# Tuning a minibinder against Providencia fimbria A protein

The surface that this binder covers on the fimbria A protein of Providencia is a long groove between β-strands. Its edges offer backbone hydrogen bonds, its floor is hydrophobic, and its rims mix acidic, polar and nonpolar side chains. Every structure and every effect on binding described here is a computed prediction, not a measurement.

Target sequence: MKYIIMLFAFASSVLCLAKQPEMKVQYEGFLVADPCVIAPGQEDIFLDFDNIVDKYLYLNERTPGKRIDIQLIECDLSLGNEVNITFHGIDNSQLPGLLALSQGSDADGIAIGIETIDDIPLFLNEKSSNIPLSSGSNTLSFKVFVKGEPDAIKNKKISKGHFSAITQFNINYE

Starting binder sequence: RRLALRARRYKRGYIFIYAYLGDNPNNDEEERALKYELYQLAARLRREAYEREEEEEEEEAAQ

The two are predicted to dock like this:
């Protein structure tokens, strides 16, 4: 009678079902991505009108529009296919919707206007019409001008000197 | 945790306008000093804008 039945059968085949140690790292959260990117180094636009002769404003009320371009690159239409733009700033008191000069300006009696390439006014704090995007690169183009205040023009009281003005633009995706 | 991609709905930038207004322009140290001050202001505003955007992204990611 063989009661020494091999308990050695227990050594048979520890199959190392090595479930590899599972390092499951699960994150919940949001990564924010832009539908477009403003071209690097072009988030700030410096626009120099050089010299504006006050007599020109008395004769014409405003300067010609000077073109600016905003470069949007890497546009992904799956994240948004139209944009509009809003220009923010402090309104001139005599020319609503036009930009007042910054504090510390020596010049006075003028305001800054913005318009489309097609001469359609773009007033501060108002959304532009929507602009369709193309995939990849898009250029948004506008014009900036200087306009005399009605009282300063009428009374020939534009003050001369250096001036500056600042507007923030927001590009909204839709 | 899972990460989800979310589109930012706006982008912002600045336009800095400057000139001399008059019939006899002064193109000297005063103009250069004004432009230098505007470039310094632009750098500060851009840093503040980036910091604000990071805060908004962190808040959105925490929701």
């Amino acid at each position: 009678m063989k009661y020494i039945i091999m308990l050695f059968a227990f050594a048979s085949s520890v199959l190392c079902l090595a479930k590899q140690p599972e390092m499951k790292v699960q994150y919940e959260g949001f990564l924010v991505a832009d539908p477009c990117v403003i071209a690097p180094g072009q988030e700030d636009i410096f626009l120099d009108f050089d010299n504006i002769v006050d007599k020109y404003l008395y004769l014409n009320e405003r300067t010609p529009g000077k073109r600016i371009d905003i470069q949007l690159i890497e546009c992904d239409l799956s994240l948004g296919n139209e944009v509009n733009i809003t220009f923010h700033g402090i309104d001139n008191s005599q020319l609503p919707g036009l930009l007042a000069l910054s504090q510390g300006s020596d010049a006075d009696g003028i305001a800054i206007g913005i318009e489309t390439i097609d001469d359609i006014p773009l007033f501060l704090n108002e959304k532009s019409s929507n602009i369709p995007l193309s995939s990849g690169s898009n250029t948004l183009s506008f014009k900036v001008f200087v306009k005399g205040e009605p009282d300063a023009i009428k009374n020939k009281k534009i003050s001369k000197g250096h001036f500056s003005a600042i507007t923030q633009f927001n590009i909204n995706y839709e | 945790r899972r990460l989800a991609l979310r589109a930012r709905r706006y982008k912002r930038g600045y336009i800095f306008i400057y000139a001399y207004l008059g019939d006899n322009p002064n193109n000297d140290e005063e103009e250069r000093a004004l432009k230098y001050e505007l470039y310094q202001l632009a750098a500060r505003l851009r840093r503040e804008a980036y910091e604000r955007e990071e805060e908004e992204e962190e808040e959105e990611a925490a929701q």

The 63-residue binder begins with an extended loop, lays a strand in the groove, and folds a helix back over that strand. Each round mutates the binder, starting from the best design so far, and is judged against that design.

## Round 1: Arg6Met + Tyr20Leu + Tyr50Phe

Together, these mutations are predicted to diminish binding. Binder Arg6 rests against target Phe30 and forms backbone hydrogen bonds with target Leu31 and Ala33, whereas Met6 holds no lasting contact, and neighbouring loop residues also lose contacts. Leu20 keeps the tyrosine's interactions and adds target Asn51, while Phe50 gives up only a faint touch on target Glu43. The loosened loop may be the cause, though no mutation is tested alone. The starting design stays.

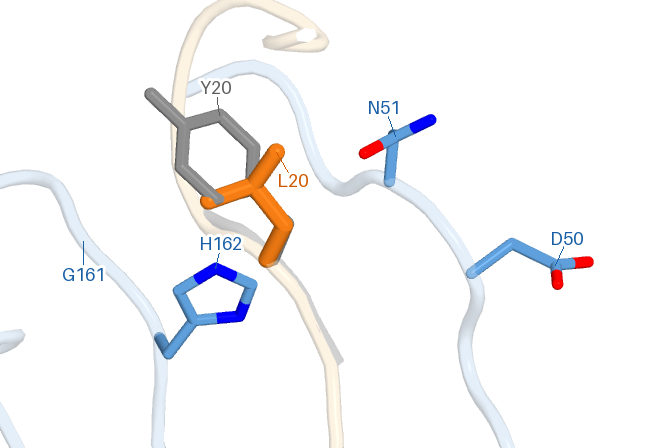
Tyr20Leu near target Asp50, Asn51, Gly161 and His162, with the old side chain gray, the new one orange and target residues blue. The close-ups each come from a single predicted structure, whose polar contacts are dashed; only those that persist from model to model count as bonds in the text.

## Round 2: Leu41Val

Leu41Val leaves predicted binding about the same. The leucine reaches from the binder's helix to target Ile166, which the shorter valine only grazes. Close contact here seems to matter little, and the mutation is not kept.

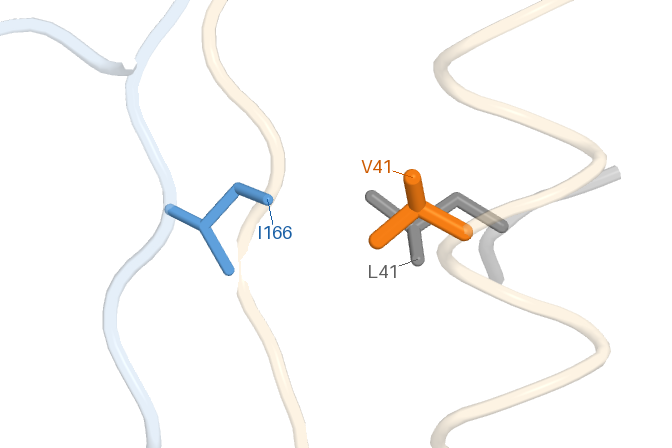
Leu41Val beside target Ile166.

## Round 3: Ala4Lys + Arg9Lys + Gln63Asn

This set makes no appreciable difference to predicted binding and is dropped. Lys4 preserves the backbone hydrogen bonds to target Gly29 and Leu31, as Lys9 does to target Tyr173. Such bonds use no side-chain atoms, which may explain the tolerance. At the binder's far end, Asn63 loses just a glancing contact with target Phe30.

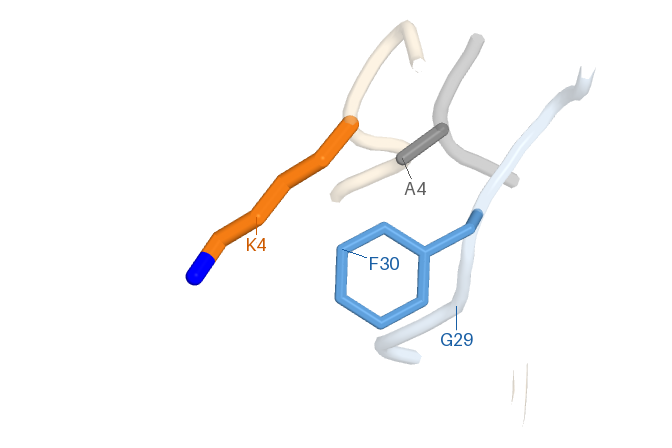
Ala4Lys beside target Gly29 and Phe30.

## Round 4: Arg1Gln + Ile15Leu + Phe16Tyr

Neither a gain nor a loss is predicted for this combination. Binder Ile15 points into the groove, and leucine there still meets target Ile45, Ile68 and Thr167 but misses Phe87 and Phe169. Tyr16 keeps the phenylalanine's contacts, while Gln1 lets go of target Tyr27. None is carried forward.

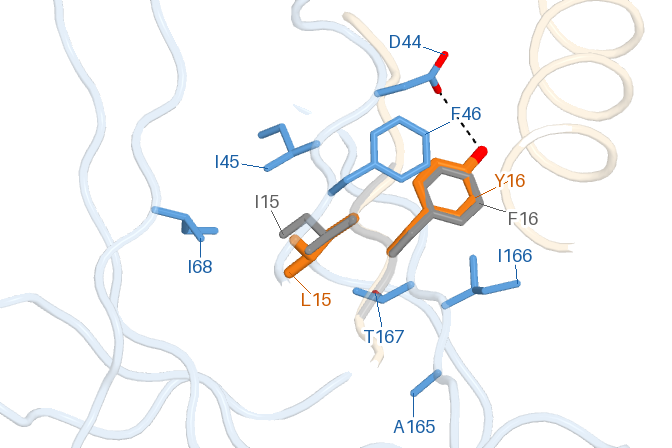
Ile15Leu and Phe16Tyr among target Asp44, Ile45, Phe46, Ile68, Ile166 and Thr167.

## Round 5: Phe16Tyr

On its own, Phe16Tyr is predicted to be neutral. Either ring lies against target Asp44, Phe46 and Ile166, with the same backbone pairing. The added hydroxyl appears to offer nothing useful, so the binder keeps Phe16.

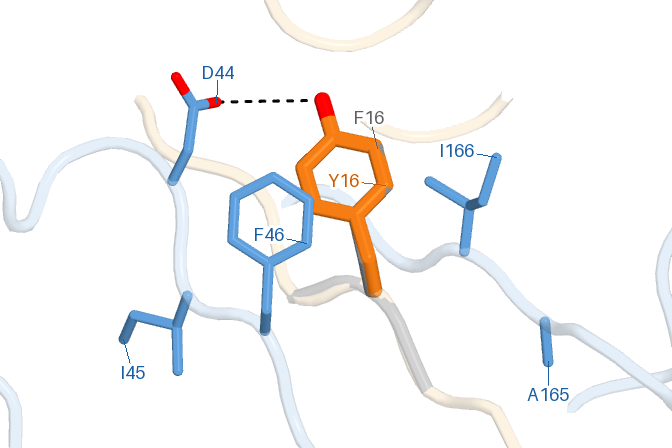
Phe16Tyr with target Asp44, Phe46 and Ile166.

## Round 6: Arg9Tyr

Predicted binding holds steady with Arg9Tyr. The backbone hydrogen bond to target Tyr173 disappears, and the tyrosine merely brushes target Glu43. Binder Leu3 and Ala4 shed the same contacts with target Gly29 and Phe30 as in round 1, so those contacts alone probably do not explain that earlier loss. Arg9 stays.

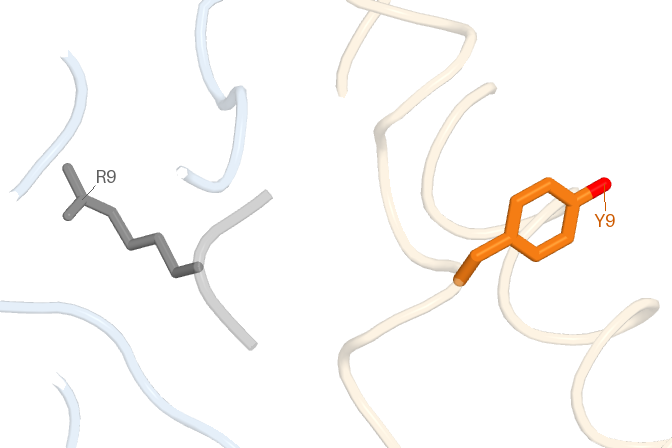
Arg9Tyr, with the old binder laid onto the new pose and no target residue near enough to draw.

## Round 7: Arg12Lys + Tyr39Lys + Gln63Ile

These mutations have little predicted effect and are set aside. Lys12, like the arginine, only skims the target around Gln168 to Asn170, and Ile63 finds no stable partner. Lys39 still leans on target Phe46, plausibly because its hydrocarbon stem can stand in for part of the tyrosine ring.

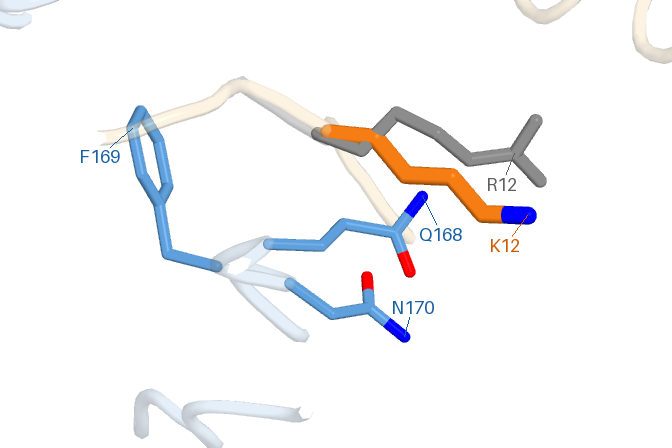
Arg12Lys near target Gln168, Phe169 and Asn170.

## Round 8: Ala7Val + Gly13Met + Leu21Lys

The result is a predicted loss, and the variant is discarded. It cannot be placed reliably on the target, so its new contacts are unknown. Beforehand, binder Ala7 touches target Pro35 and Leu79, and binder Gly13 pairs with the backbone of target Phe169. Binder Leu21 sits in a largely hydrophobic pocket that includes target Ile52, Ala107, Ile110, Ile158 and Phe163. Burying a charged lysine there should be costly, making it the likeliest cause, although the other mutations may contribute.

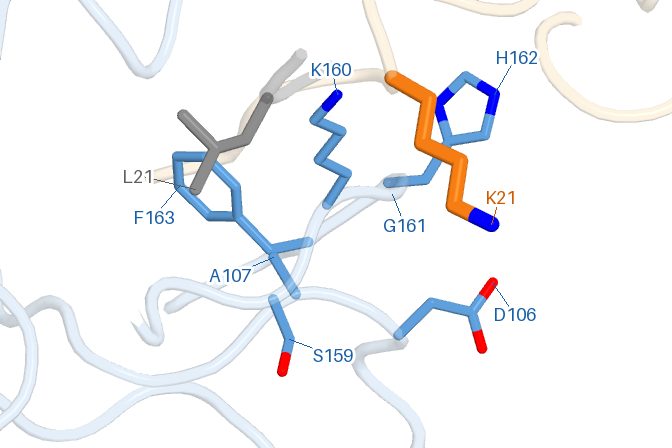
Leu21Lys, with the variant laid onto the earlier design's pose, near target Ala107, Lys160, Gly161 and Phe163.

## Round 9: Tyr10Phe

Tyr10Phe barely shifts predicted binding. Both rings contact target Asn172, suggesting that the hydroxyl is dispensable. The starting design remains the best design so far.

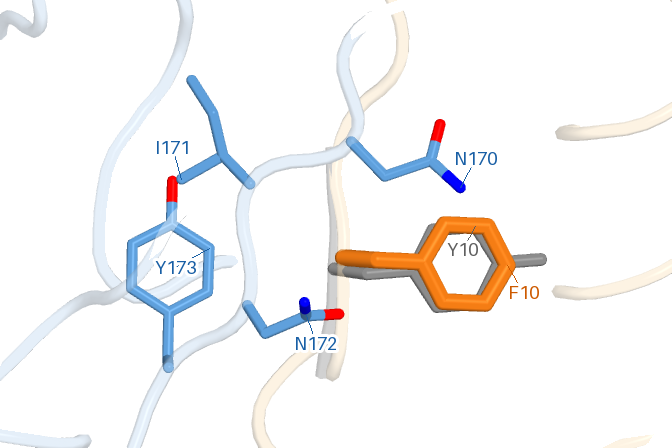
Tyr10Phe alongside target Asn170, Ile171, Asn172 and Tyr173.

## Round 10: Leu34Phe

Leu34Phe is predicted to boost binding greatly. From the binder's helix, leucine hardly reaches target His162, Phe163 and Ser164. Phenylalanine settles against these residues and also meets target Ser105. The larger, flat side chain probably fills a gap between the helix and the rim of the groove. Although binder Tyr14 loses its hydrogen bond to target Gln168, the net gain belongs to this single mutation, which is carried forward.

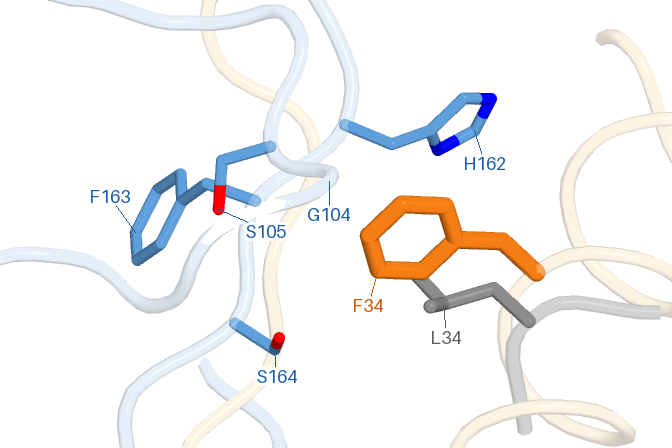
Leu34Phe with target Ser105, His162, Phe163 and Ser164.

## Round 11: Arg1Met

With Arg1Met, predicted binding is essentially unchanged. In the best design so far, binder Arg1 lies against target Glu28, while methionine makes only slight contact with target Val25. As in round 4, the tip of the loop seems to contribute little, and Arg1 is retained.

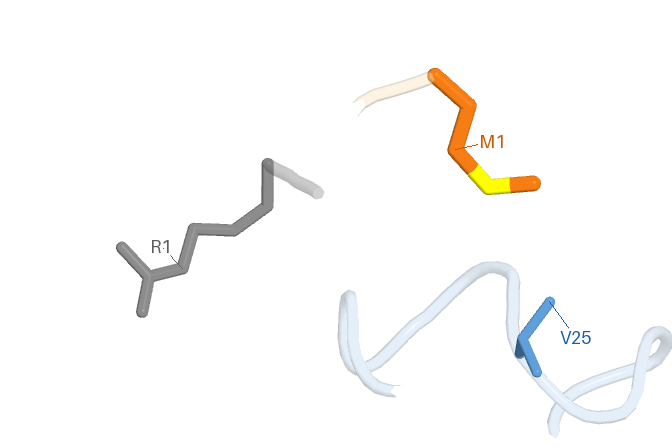
Arg1Met near target Val25, with the old binder laid onto the new pose.

## Round 12: Ile15Leu

No real change is predicted for Ile15Leu alone. Leucine again keeps target Ile45, Ile68 and Thr167 while losing Phe87 and Phe169, and binder Ile17 slips away from target Leu47. This part of the groove apparently accepts either hydrophobic isomer. Ile15 stays.

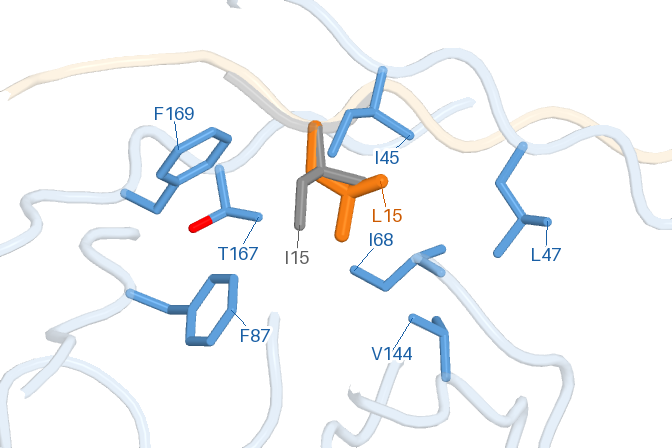
Ile15Leu among target Ile45, Leu47, Ile68, Phe87, Thr167 and Phe169.

## Round 13: Ala19Gly + Leu38Phe + Tyr39Arg

A large predicted loss follows from this set. The methyl group of binder Ala19 nestles among target Phe49, Ile52 and Phe163, and glycine keeps only the backbone bond to the last of these. Arg39 abandons target Phe46, while the bulkier Phe38 touches target Ile166 as well as Ser164. Lost hydrophobic contact or a helix nudged by the new ring could be responsible, but the effects cannot be separated. None is kept.

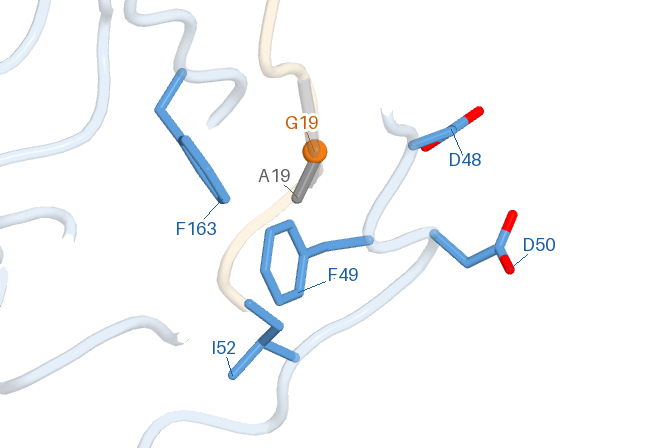
Ala19Gly with target Phe49, Ile52 and Phe163.

## Round 14: Gly13Leu + Asn24Glu + Glu31Tyr

This combination is predicted to boost binding. Binder Gly13 offers only a backbone bond to target Phe169, to which leucine adds side-chain contact with target Ile38, Glu43 and Phe169. Binder Glu31 holds a negative charge near target Asp48 and Asp50. Tyrosine removes that charge, lies against both aspartates and donates a hydrogen bond to Asp48. Glu24, like the asparagine, scarcely meets target Asn51.

A fuller groove and reduced repulsion are both plausible reasons, though neither is isolated. All three mutations join Phe34 in the best design so far.

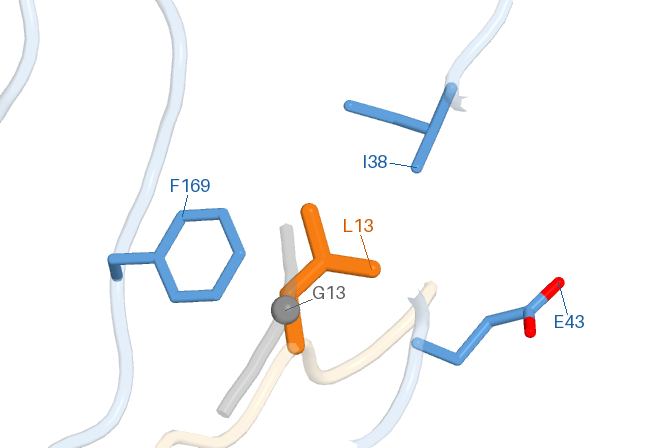
Gly13Leu with target Ile38, Glu43 and Phe169.

## Round 15: Tyr10Asn + Ile15Leu + Ala19Gly

Binding is predicted to diminish with these mutations, and they are dropped. Binder position 10 has no lasting contact before or after, and Leu15 loses target Phe87. Gly19 again vacates the space among target Phe49, Ile52 and Phe163. Since Ile15Leu is neutral alone, the missing methyl is a reasonable suspect, though its cost may depend on the accompanying mutations.

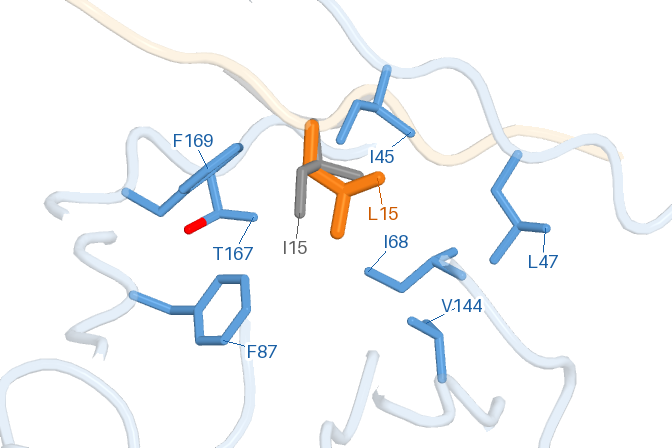
Ile15Leu surrounded by target Ile45, Ile68, Phe87, Thr167 and Phe169.

## Round 16: Lys11Arg + Tyr20Pro + Asn26Ala

Here predicted binding stays level. Proline has no amide hydrogen, and Pro20 loses the backbone bond to target Asp50 while keeping that to Ile52. Its ring touches target Asp50 and Asn51 in place of Gly161 and His162. Ala26 drops a hydrogen bond to target Asn51, and position 11 remains peripheral. Proline's rigidity and new contacts may offset the losses, but the set is not adopted.

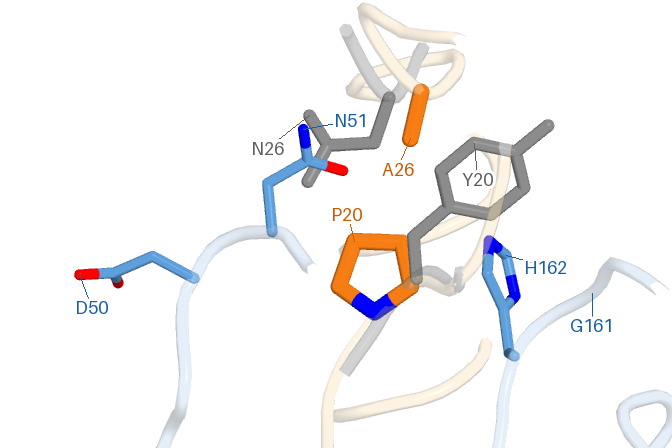
Tyr20Pro and Asn26Ala near target Asp50, Asn51, Gly161 and His162.

## Round 17: Lys11Arg + Lys35Gly + Leu38Phe

This trio brings a predicted loss and is not kept. Gly35 removes the salt bridge to target Asp48 and places a poor helix former within the binder's helix. Arg11 gains a salt bridge to target Glu43, and Phe38 presses on target Ser164 and Ile166, yet these additions do not rescue the variant. Leu38Phe also appears in the loss of round 13, so it may share responsibility.

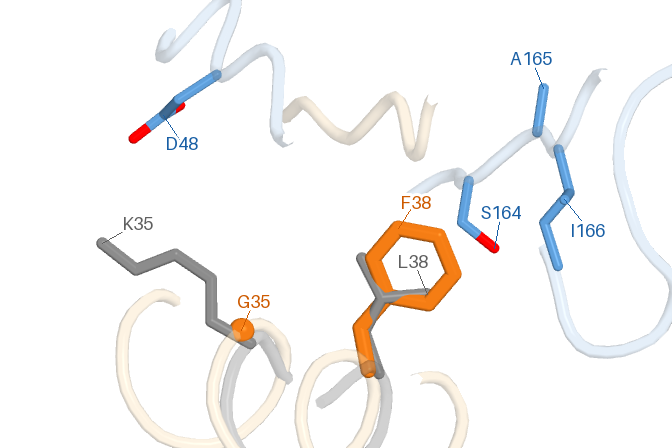
Leu38Phe and Lys35Gly with target Asp48, Ser164 and Ile166.

## Round 18: Ala4Glu + Ala19Gly + Tyr20Pro

The prediction for these mutations is roughly unchanged binding, and none is adopted. Binder position 4 has no stable partner either way. Gly19 loses the same hydrophobic contacts as before, and Pro20 again meets target Asp50 and Asn51. Glycine at 19 therefore does not always come with a loss. The adjacent proline might restrain its flexibility, but the contacts do not settle this.

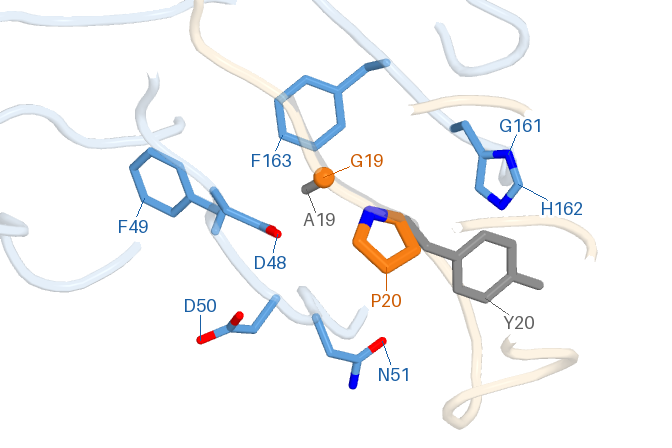
Tyr20Pro and Ala19Gly near target Phe49, Asp50, Asn51, His162 and Phe163.

## The resulting design

The best design overall comes from round 14 and carries Gly13Leu + Asn24Glu + Glu31Tyr + Leu34Phe. It shows a large predicted gain over the start, with a confidently modelled interface.

Final binder sequence: RRLALRARRYKRLYIFIYAYLGDEPNNDEEYRAFKYELYQLAARLRREAYEREEEEEEEEAAQ

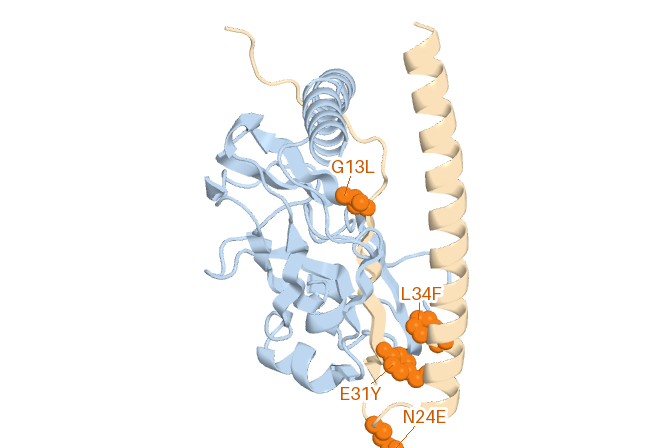
The whole final complex, with the target pale blue, the binder pale orange and side chains that differ from the start as orange spheres.

## What this target wants from a binder

The predictions favor a strand, binder residues 13 to 22, that pairs with both edges of the groove and turns hydrophobic side chains inward: Leu13, Ile15, Ile17, Ala19 and Leu21. Position 15 also accepts leucine, and alanine is safer than glycine at 19. Aromatic residues at 14, 16, 18 and 20 cover the rims, with tyrosine tolerated at 16 and proline at 20.

On the helix, the clearest predicted benefit comes from phenylalanine at 34, against target His162 and Phe163. Near target Asp48 and Asp50, the favored design offers neutral Tyr31 and positive Lys35. Further along, binder Tyr39 and Ala42 cover target Phe46, and binder Arg46 forms a salt bridge with target Asp44.

On the less direct evidence of combined mutations, the predictions argue against a charge at binder position 21, an acid at 31, glycine at 35 and phenylalanine at 38. Mutations in the opening loop and at the far end of the chain yield no predicted gain, and neither region holds a steady contact in the final interface.